# Redesigning a nanobody against a Streptomyces DUF5133 protein

The target is a DUF5133 domain-containing protein from an unclassified Streptomyces.

Target sequence: MITPPPQTLRALLARYAEACVRMLEADTAARRRVVQDTAYTLCVATGTCDIKDALAEADRLLAEGRSDASVRRPGAGRDQAGQTLVA

Starting nanobody, numbered sequentially: QVQLVESGGGLVQAGDSLRLSCAASGRTLSLVAMGWFRQAPGKERERVASIFFAGGITDYADSVKGRFTISRDNAKRTLYLQMNTLKPEDTAVYYCAALTASYKPYWGQGTQVTVSS

Predicted structure:
């Protein structure tokens, strides 16, 4: 599974969100189709089987991307793990 | 099964602020979005503001941008609408709405907001 870039994932979320709001405004077959299509795309992008899991995974991936950009696992010998230095 | 109960409506003067609350109960873990809609007498119901939970994506009607703020208390499953600088044209029944992951909508019974000049 290849994780999409955060920008792409946010765009997919925004498309799904807009489709949902439009369907709340007026429930039509065309608007339901857009909700279903955008939900499917999110599922594919997140490697999940339903939209509830897709949304949870998208939120998790975006939170990790924002905070994990600088904390990707360093090499073992670079900054020592378990270094016990006082202040 | 989701139940929505609105509160916080009332009679205020132009320029005042109000905060509406919408308490969601039941199977609320399935909700993906919530929003506020309003309907004035003789007019169609219109979207005021919405929040999509993943990503915290918010949207506002042009008529309320900069004056209204939608927010959610995730711990209490409560949706809020902070309405500042109220105008007589904001007078309406305000409805809370929610949408599940299966695209099933739920609506509250509404709370009246009346803004006198």
């Amino acid at each position: 599974m290849i994780t999409p870039p955060p920008q792409t994932l946010r765009a997919l979320l925004a498309r799904y969100a807009e489709a949902c709001v439009r369907m709340l405004e007026a429930d039509t077959a065309a608007r339901r189709r857009v909700v279903q299509d955008t939900a499917y795309t999110l599922c594919v992008a997140t490697g999940t089987c339903d939209i509830k899991d897709a949304l949870a995974e998208a939120d998790r991936l975006l939170a990790e991307g924002r905070s994990d950009a600088s904390v990707r696992r360093p090499g073992a010998g670079r900054d020592q793990a378990g270094q016990t230095l006082v202040a | 099964q989701v139940q929505l109960v609105e509160s916080g409506g009332g009679l205020v003067q132009a320029g005042d602020s109000l905060r509406l609350s919408c308490a969601a109960s039941g199977r609320t873990l399935s909700l993906v979005a919530m929003g506020w809609f309003r309907q004035a007498p003789g007019k169609e119901r219109e979207r005021v503001a919405s929040i999509f939970f993943a990503g915290g994506i918010t949207d506002y009607a042009d008529s309320v941008k900069g004056r209204f703020t939608i927010s959610r208390d995730n711990a209490k499953r409560t949706l809020y609408l902070q309405m500042n600088t109220l105008k007589p044209e904001d007078t309406a029944v305000y409805y809370c709405a929610a949408l599940t992951a299966s695209y099933k909508p739920y609506w509250g019974q509404g709370t009246q907001v009346t803004v006198s000049s």

All structures and binding effects here are predicted by computer, not measured in a lab.

## G55→Y

The first mutant, G55→Y in CDR2, is predicted to bind worse than the starting design, which remains our template. The glycine backbone hydrogen-bonds to target D59. With tyrosine there is no reliable binding pose, so contacts cannot explain the loss.

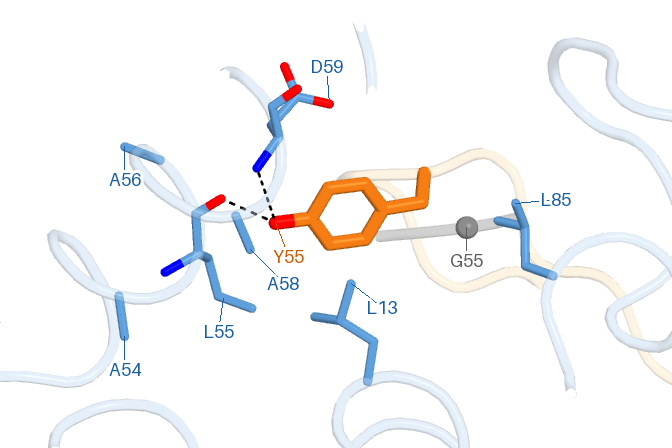
G55→Y near target L13, L55 and D59, with the old side chain gray, the new one orange and target residues blue. In every panel, a dashed line is a polar contact in that particular model; some don't hold up in repeat predictions, and the text doesn't count them.

## A101→W

Replacing A101 in CDR3 with tryptophan improves predicted binding, and this mutant becomes the template. Alanine touches only target K52, whereas the indole ring also reaches I51 and L55, probably burying more nonpolar surface. Nearby, binder Y103 gains a hydrogen bond to target Y16 and loses contact with M23.

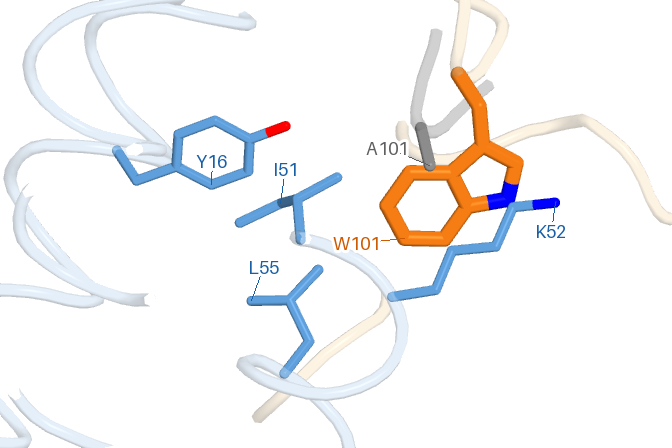
A101→W beside target Y16, I51, K52 and L55.

## P105→R

With P105→R in CDR3, predicted binding is about the same, so the template keeps proline. Proline only grazes target L24, while arginine lies against L24 and A26 and hydrogen-bonds to the backbone of L24 and E25. Binder L99 loses its own contact with target L24, which may offset those gains.

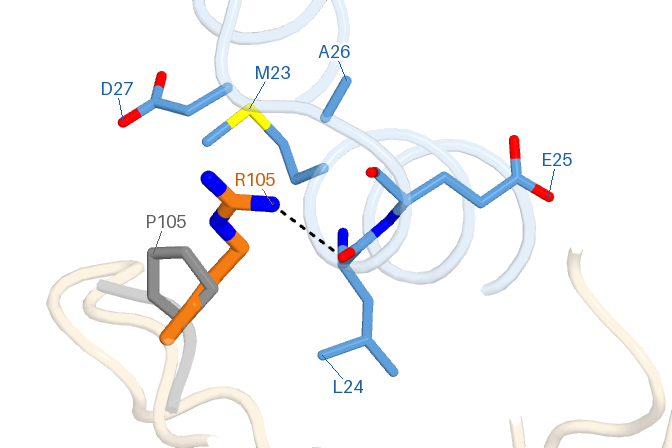
P105→R alongside the target stretch from M23 to D27.

## G35→P and Y103→F

Together, G35→P in CDR1 and Y103→F in CDR3 give a mutant predicted to bind far worse. Proline makes fuller contact with target L24 than glycine does. Phenylalanine keeps target V35 and adds C20 and M23, but loses both the packing and the hydroxyl hydrogen bond with Y16. That loss or backbone strain from proline could be responsible; the pair does not separate them.

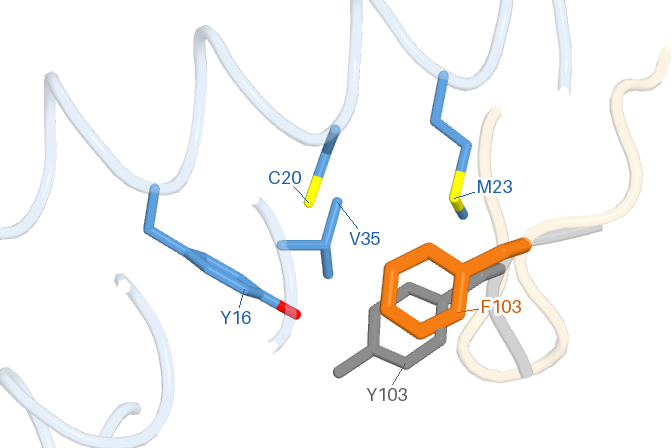
Y103→F near target Y16, C20, M23 and V35, with the old binder laid onto the new pose.

## S102→E

The CDR3 mutant S102→E is predicted to bind worse. Serine brushes target R32, so a salt bridge might seem within reach, but glutamate finds no steady partner on the target. The contacts offer little further explanation.

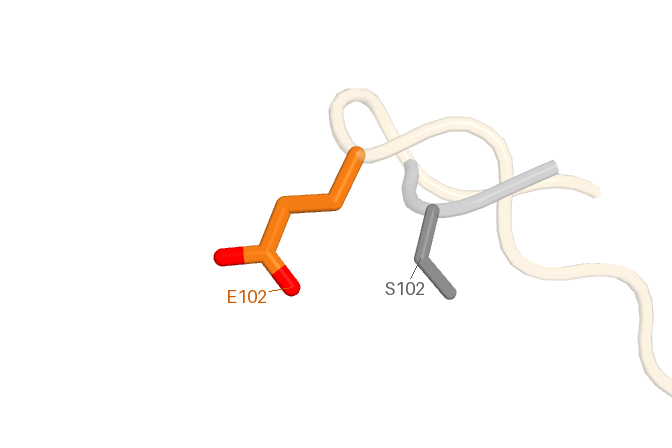
S102→E, with no target residue close enough to draw.

## F52→L

F52→L in CDR2 is predicted to bind better and joins W101 in the template. Phenylalanine touches target Y16, A17, C20 and L55, while leucine keeps only Y16 and A17. Lost contacts alone do not explain a gain, but the smaller hydrophobic side chain may sit more comfortably against this helix.

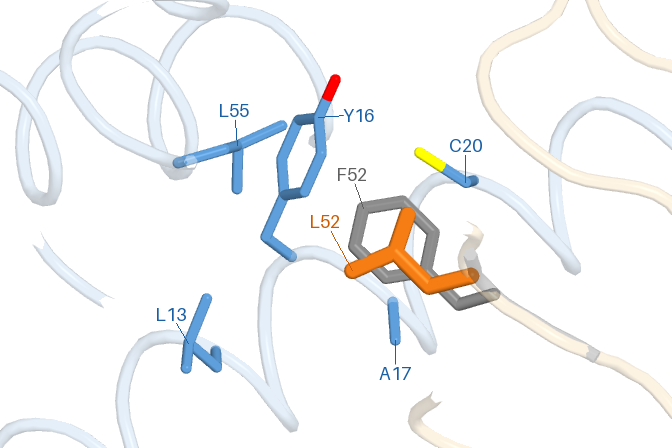
F52→L facing target Y16, A17, C20 and L55.

## G55→W

Predicted binding is far worse with G55→W. The template's backbone hydrogen bond to target D59 gives way to a complex too uncertain to interpret. As with tyrosine, a large ring may be hard to accommodate here.

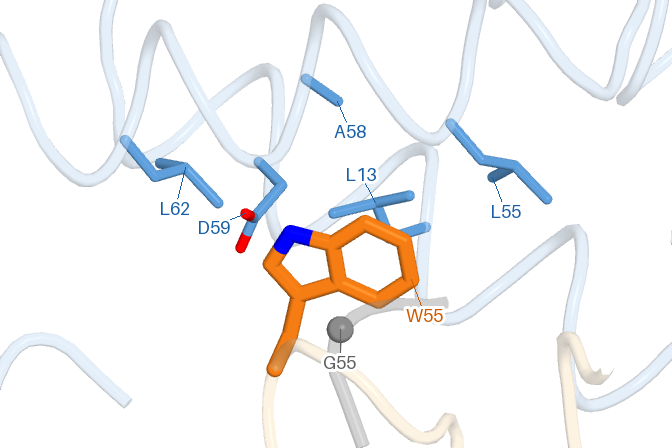
G55→W near target L13, L55, A58, D59 and L62.

## G55→F and S102→K

The mutant carrying G55→F and S102→K is predicted to bind worse. Phenylalanine rests on target L13, A58 and D59 but lacks glycine's hydrogen bond. Lysine only skims the like-charged target R32, to which S102 makes a backbone hydrogen bond in the current template. The salt bridge from binder R47 to target E18 also disappears. Either replacement could contribute.

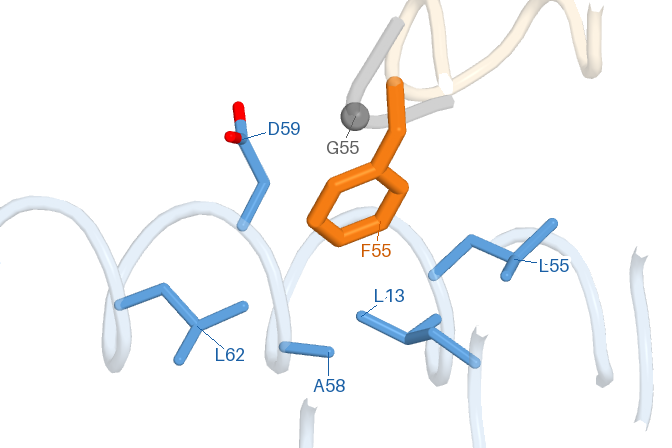
G55→F beside target L13, A58 and D59.

## G55→F and L99→Y

Pairing G55→F with L99→Y in CDR3 makes predicted binding far worse. In the template, L99 fits against a hydrophobic patch of target C20, M23 and L24. Two added rings may crowd the interface, but the mutant has no trustworthy pose to confirm it.

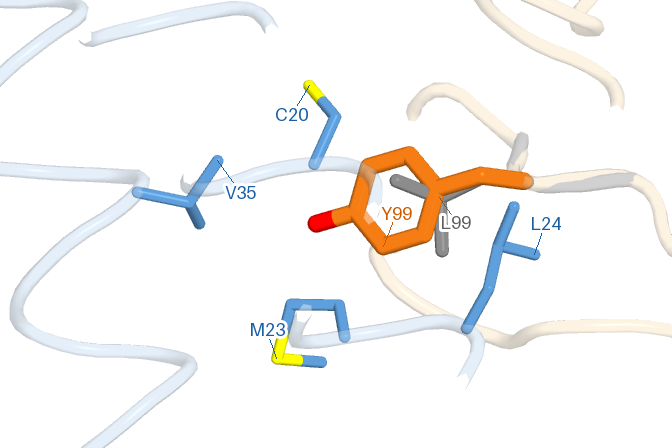
L99→Y near target C20, M23 and L24, with the mutant laid onto the template's pose.

## S50→D, G55→P, S102→A and Y103→G

Combining S50→D, G55→P, S102→A and Y103→G yields a mutant predicted to bind far worse. Aspartate retains serine's contact with target V21, and proline meets target L13 and D59. However, the hydrogen bonds to target D59, R32 and Y16 vanish, and glycine cannot reproduce tyrosine's packing against Y16 and V35. Binder R47 also loses its salt bridges to target E18 and E25. No single replacement can take the blame.

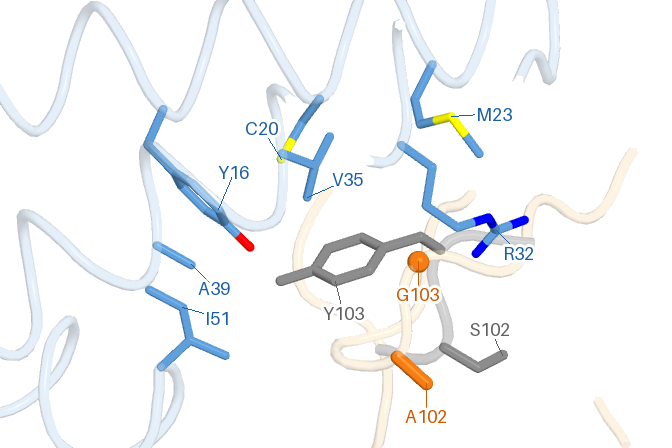
Y103→G and S102→A near target Y16, M23, R32 and V35.

## I57→Q and Y103→F

With I57→Q in CDR2 and Y103→F, the nanobody is predicted to bind far worse. Glutamine puts a polar group where isoleucine meets target L13, and phenylalanine removes the hydroxyl that bonds to target Y16. Both are plausible costs, though the mutant's pose is too uncertain to tell.

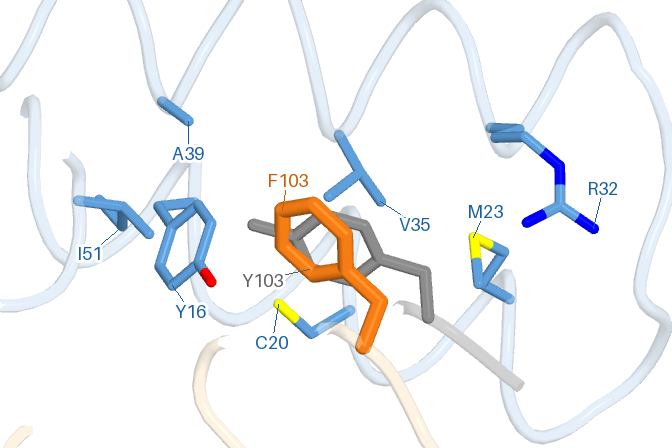
Y103→F among target Y16, M23, R32 and V35.

## L52→V

Shortening the side chain with L52→V leaves predicted binding far worse. Valine keeps target A17 but no longer reaches Y16. The pose shifts, separating binder R47 from target E18 and binder W101 from target I51. Since leucine outperforms both phenylalanine and valine, this site seems to prefer an intermediate size.

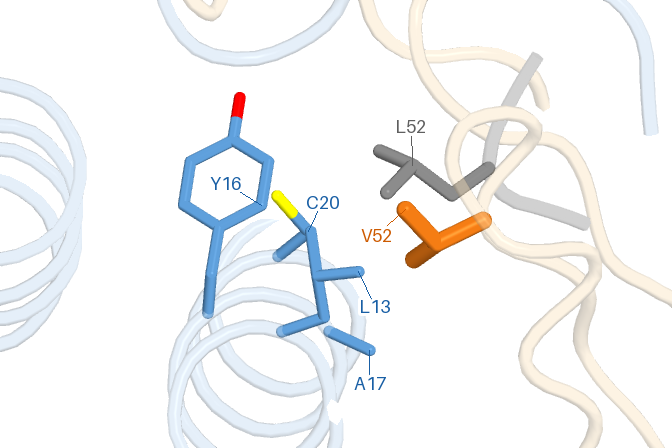
L52→V facing target L13, Y16, A17 and C20.

## Y103→W

The Y103→W mutant is predicted to bind worse. Tryptophan still hydrogen-bonds to target Y16 and touches V35, but trades packing against Y16 for Q36. Despite some new contacts elsewhere, binder W101 loses target I51 and binder R47 loses its bridge to target E18. The larger ring may unsettle the surrounding fit.

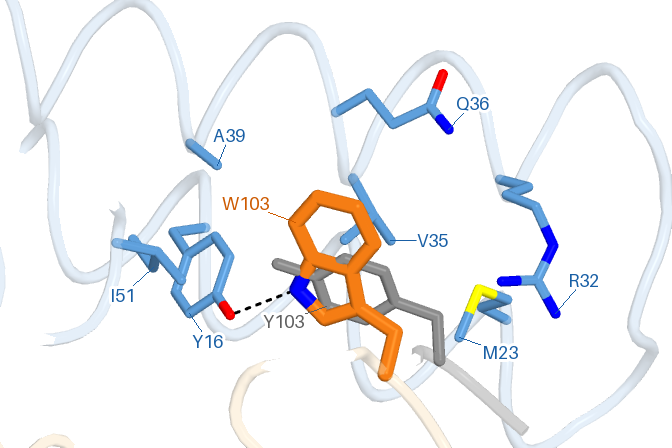
Y103→W beside target Y16, V35, Q36 and I51.

## G55→Y on the current template

Placed alongside L52 and W101, G55→Y is predicted to bind far worse. The ring lies against target L13 and L55, but the backbone hydrogen bond to target D59 goes, as does binder R47's bridge to target E18. Making room for an aromatic ring appears to cost more than its contacts repay.

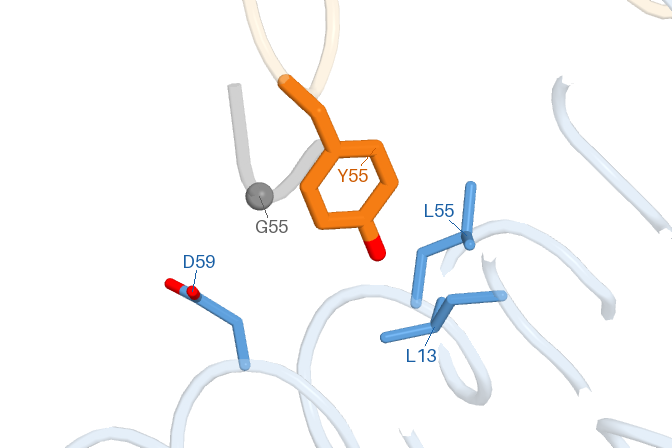
G55→Y against target L13, L55 and D59.

## F53→L and G55→V

The CDR2 pair F53→L and G55→V is predicted to bind better, and both enter the template. Binder position 53 has no stable target contact before or after. Valine exchanges glycine's hydrogen bond for packing against target L55 and D59, so that bond is evidently dispensable. A compact side chain may fit where rings struggle, although the gain cannot be assigned to valine alone.

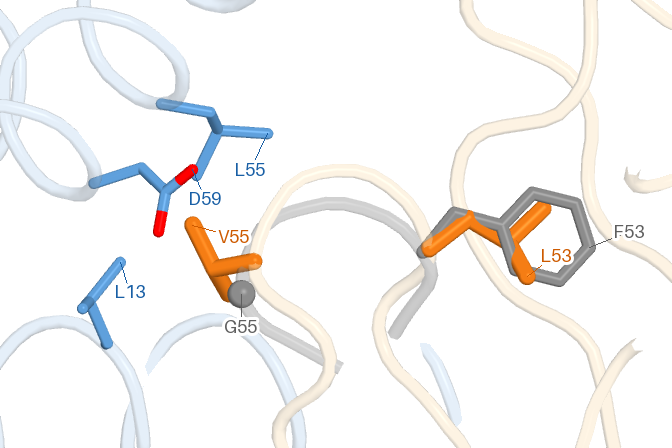
G55→V and F53→L, shown with target L13, L55 and D59.

## A33→F, G56→S, W101→A and Y103→N

Predicted binding gets better with A33→F, G56→S, W101→A and Y103→N, making this mutant the template. In CDR1, alanine hardly reaches target C20, whereas phenylalanine covers A17, C20, V21 and L24, a nonpolar helix face suited to a broad ring. Binder position 56 still has no steady contact.

CDR3 meanwhile loosens its hold. Alanine gives up most of tryptophan's contact with target I51, K52 and L55, and N103 leaves target Y16 and V35 for a backbone hydrogen bond to R32. The pose shifts: binder V32 now meets target K52 and L55, binder L29 makes a backbone hydrogen bond to target K52, and binder R47 loses its salt bridge to target E25. CDR1 may be taking over from CDR3, but no replacement is tested alone in this setting.

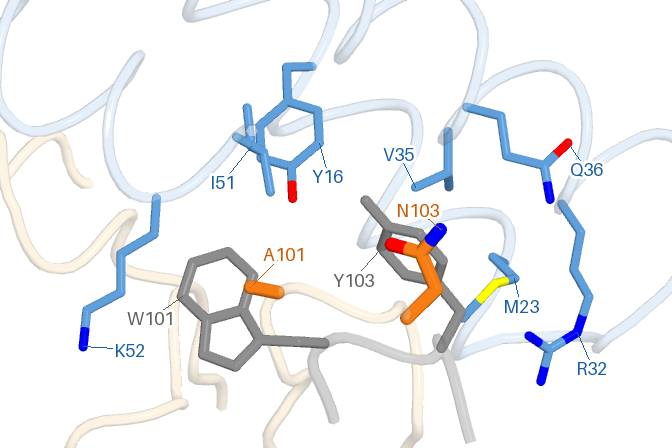
Y103→N and W101→A near target Y16, R32, V35, I51 and K52.

## L99→R

After L99→R, the nanobody is predicted to bind far worse. Arginine keeps leucine's contacts with target C20 and M23 and adds L24, while binder N103 loses its hydrogen bond to target R32. Placing a charge against this hydrophobic patch probably outweighs the extra contact.

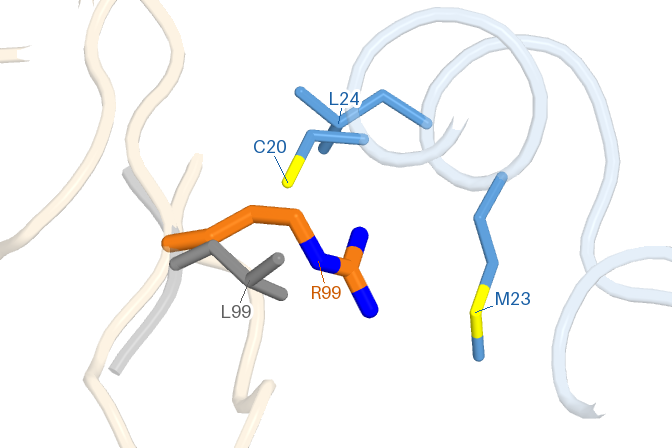
L99→R against target C20, M23 and L24.

## S56→K

S56→K in CDR2 leaves predicted binding essentially unchanged, and serine stays in the template. Neither side chain engages the target consistently, which probably explains the indifference.

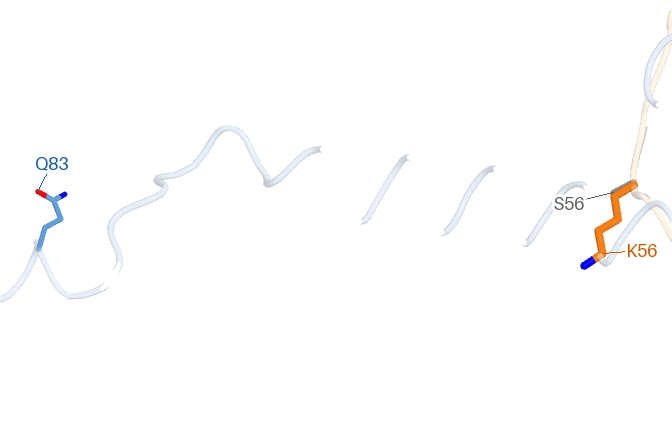
S56→K, shown with target Q83.

## The final design and what the target favors

The best design carries A33→F, F52→L, F53→L, G55→V, G56→S and Y103→N, with position 101 back at alanine. It is predicted to bind far better than the start, with a confidently modelled interface.

Final sequence: QVQLVESGGGLVQAGDSLRLSCAASGRTLSLVFMGWFRQAPGKERERVASILLAVSITDYADSVKGRFTISRDNAKRTLYLQMNTLKPEDTAVYYCAALTASNKPYWGQGTQVTVSS

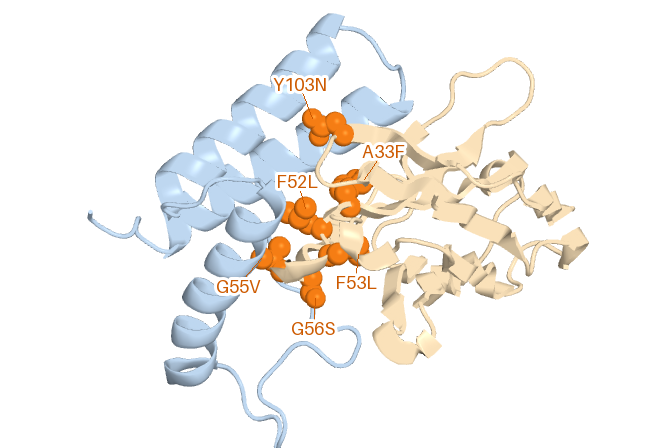
The final complex, with the target pale blue, the binder pale orange and side chains that differ from the start as orange spheres.

The predictions favor hydrophobic coverage of the target helix running from L13 to L24. Binder F33 and F37 supply aromatic rings, joined by L52, I57, L99 and W107, while the smaller V32, A54 and V55 cover the target helix from K52 to D59. Polar contacts complete the site: binder R47 bridges to target E18, and binder L29 and N103 make backbone hydrogen bonds to target K52 and R32 respectively.

Leucine is the best of the side chains tried at binder positions 52 and 99. Tryptophan at 101 helps in the earlier pose but is not required in the final combination. The predictions argue against aromatic rings at 55, shortening 52 to valine, arginine at 99, glutamate at 102 and tryptophan at 103. Overall, they favor side chains matched to the local size and polarity over those that simply touch more of the target.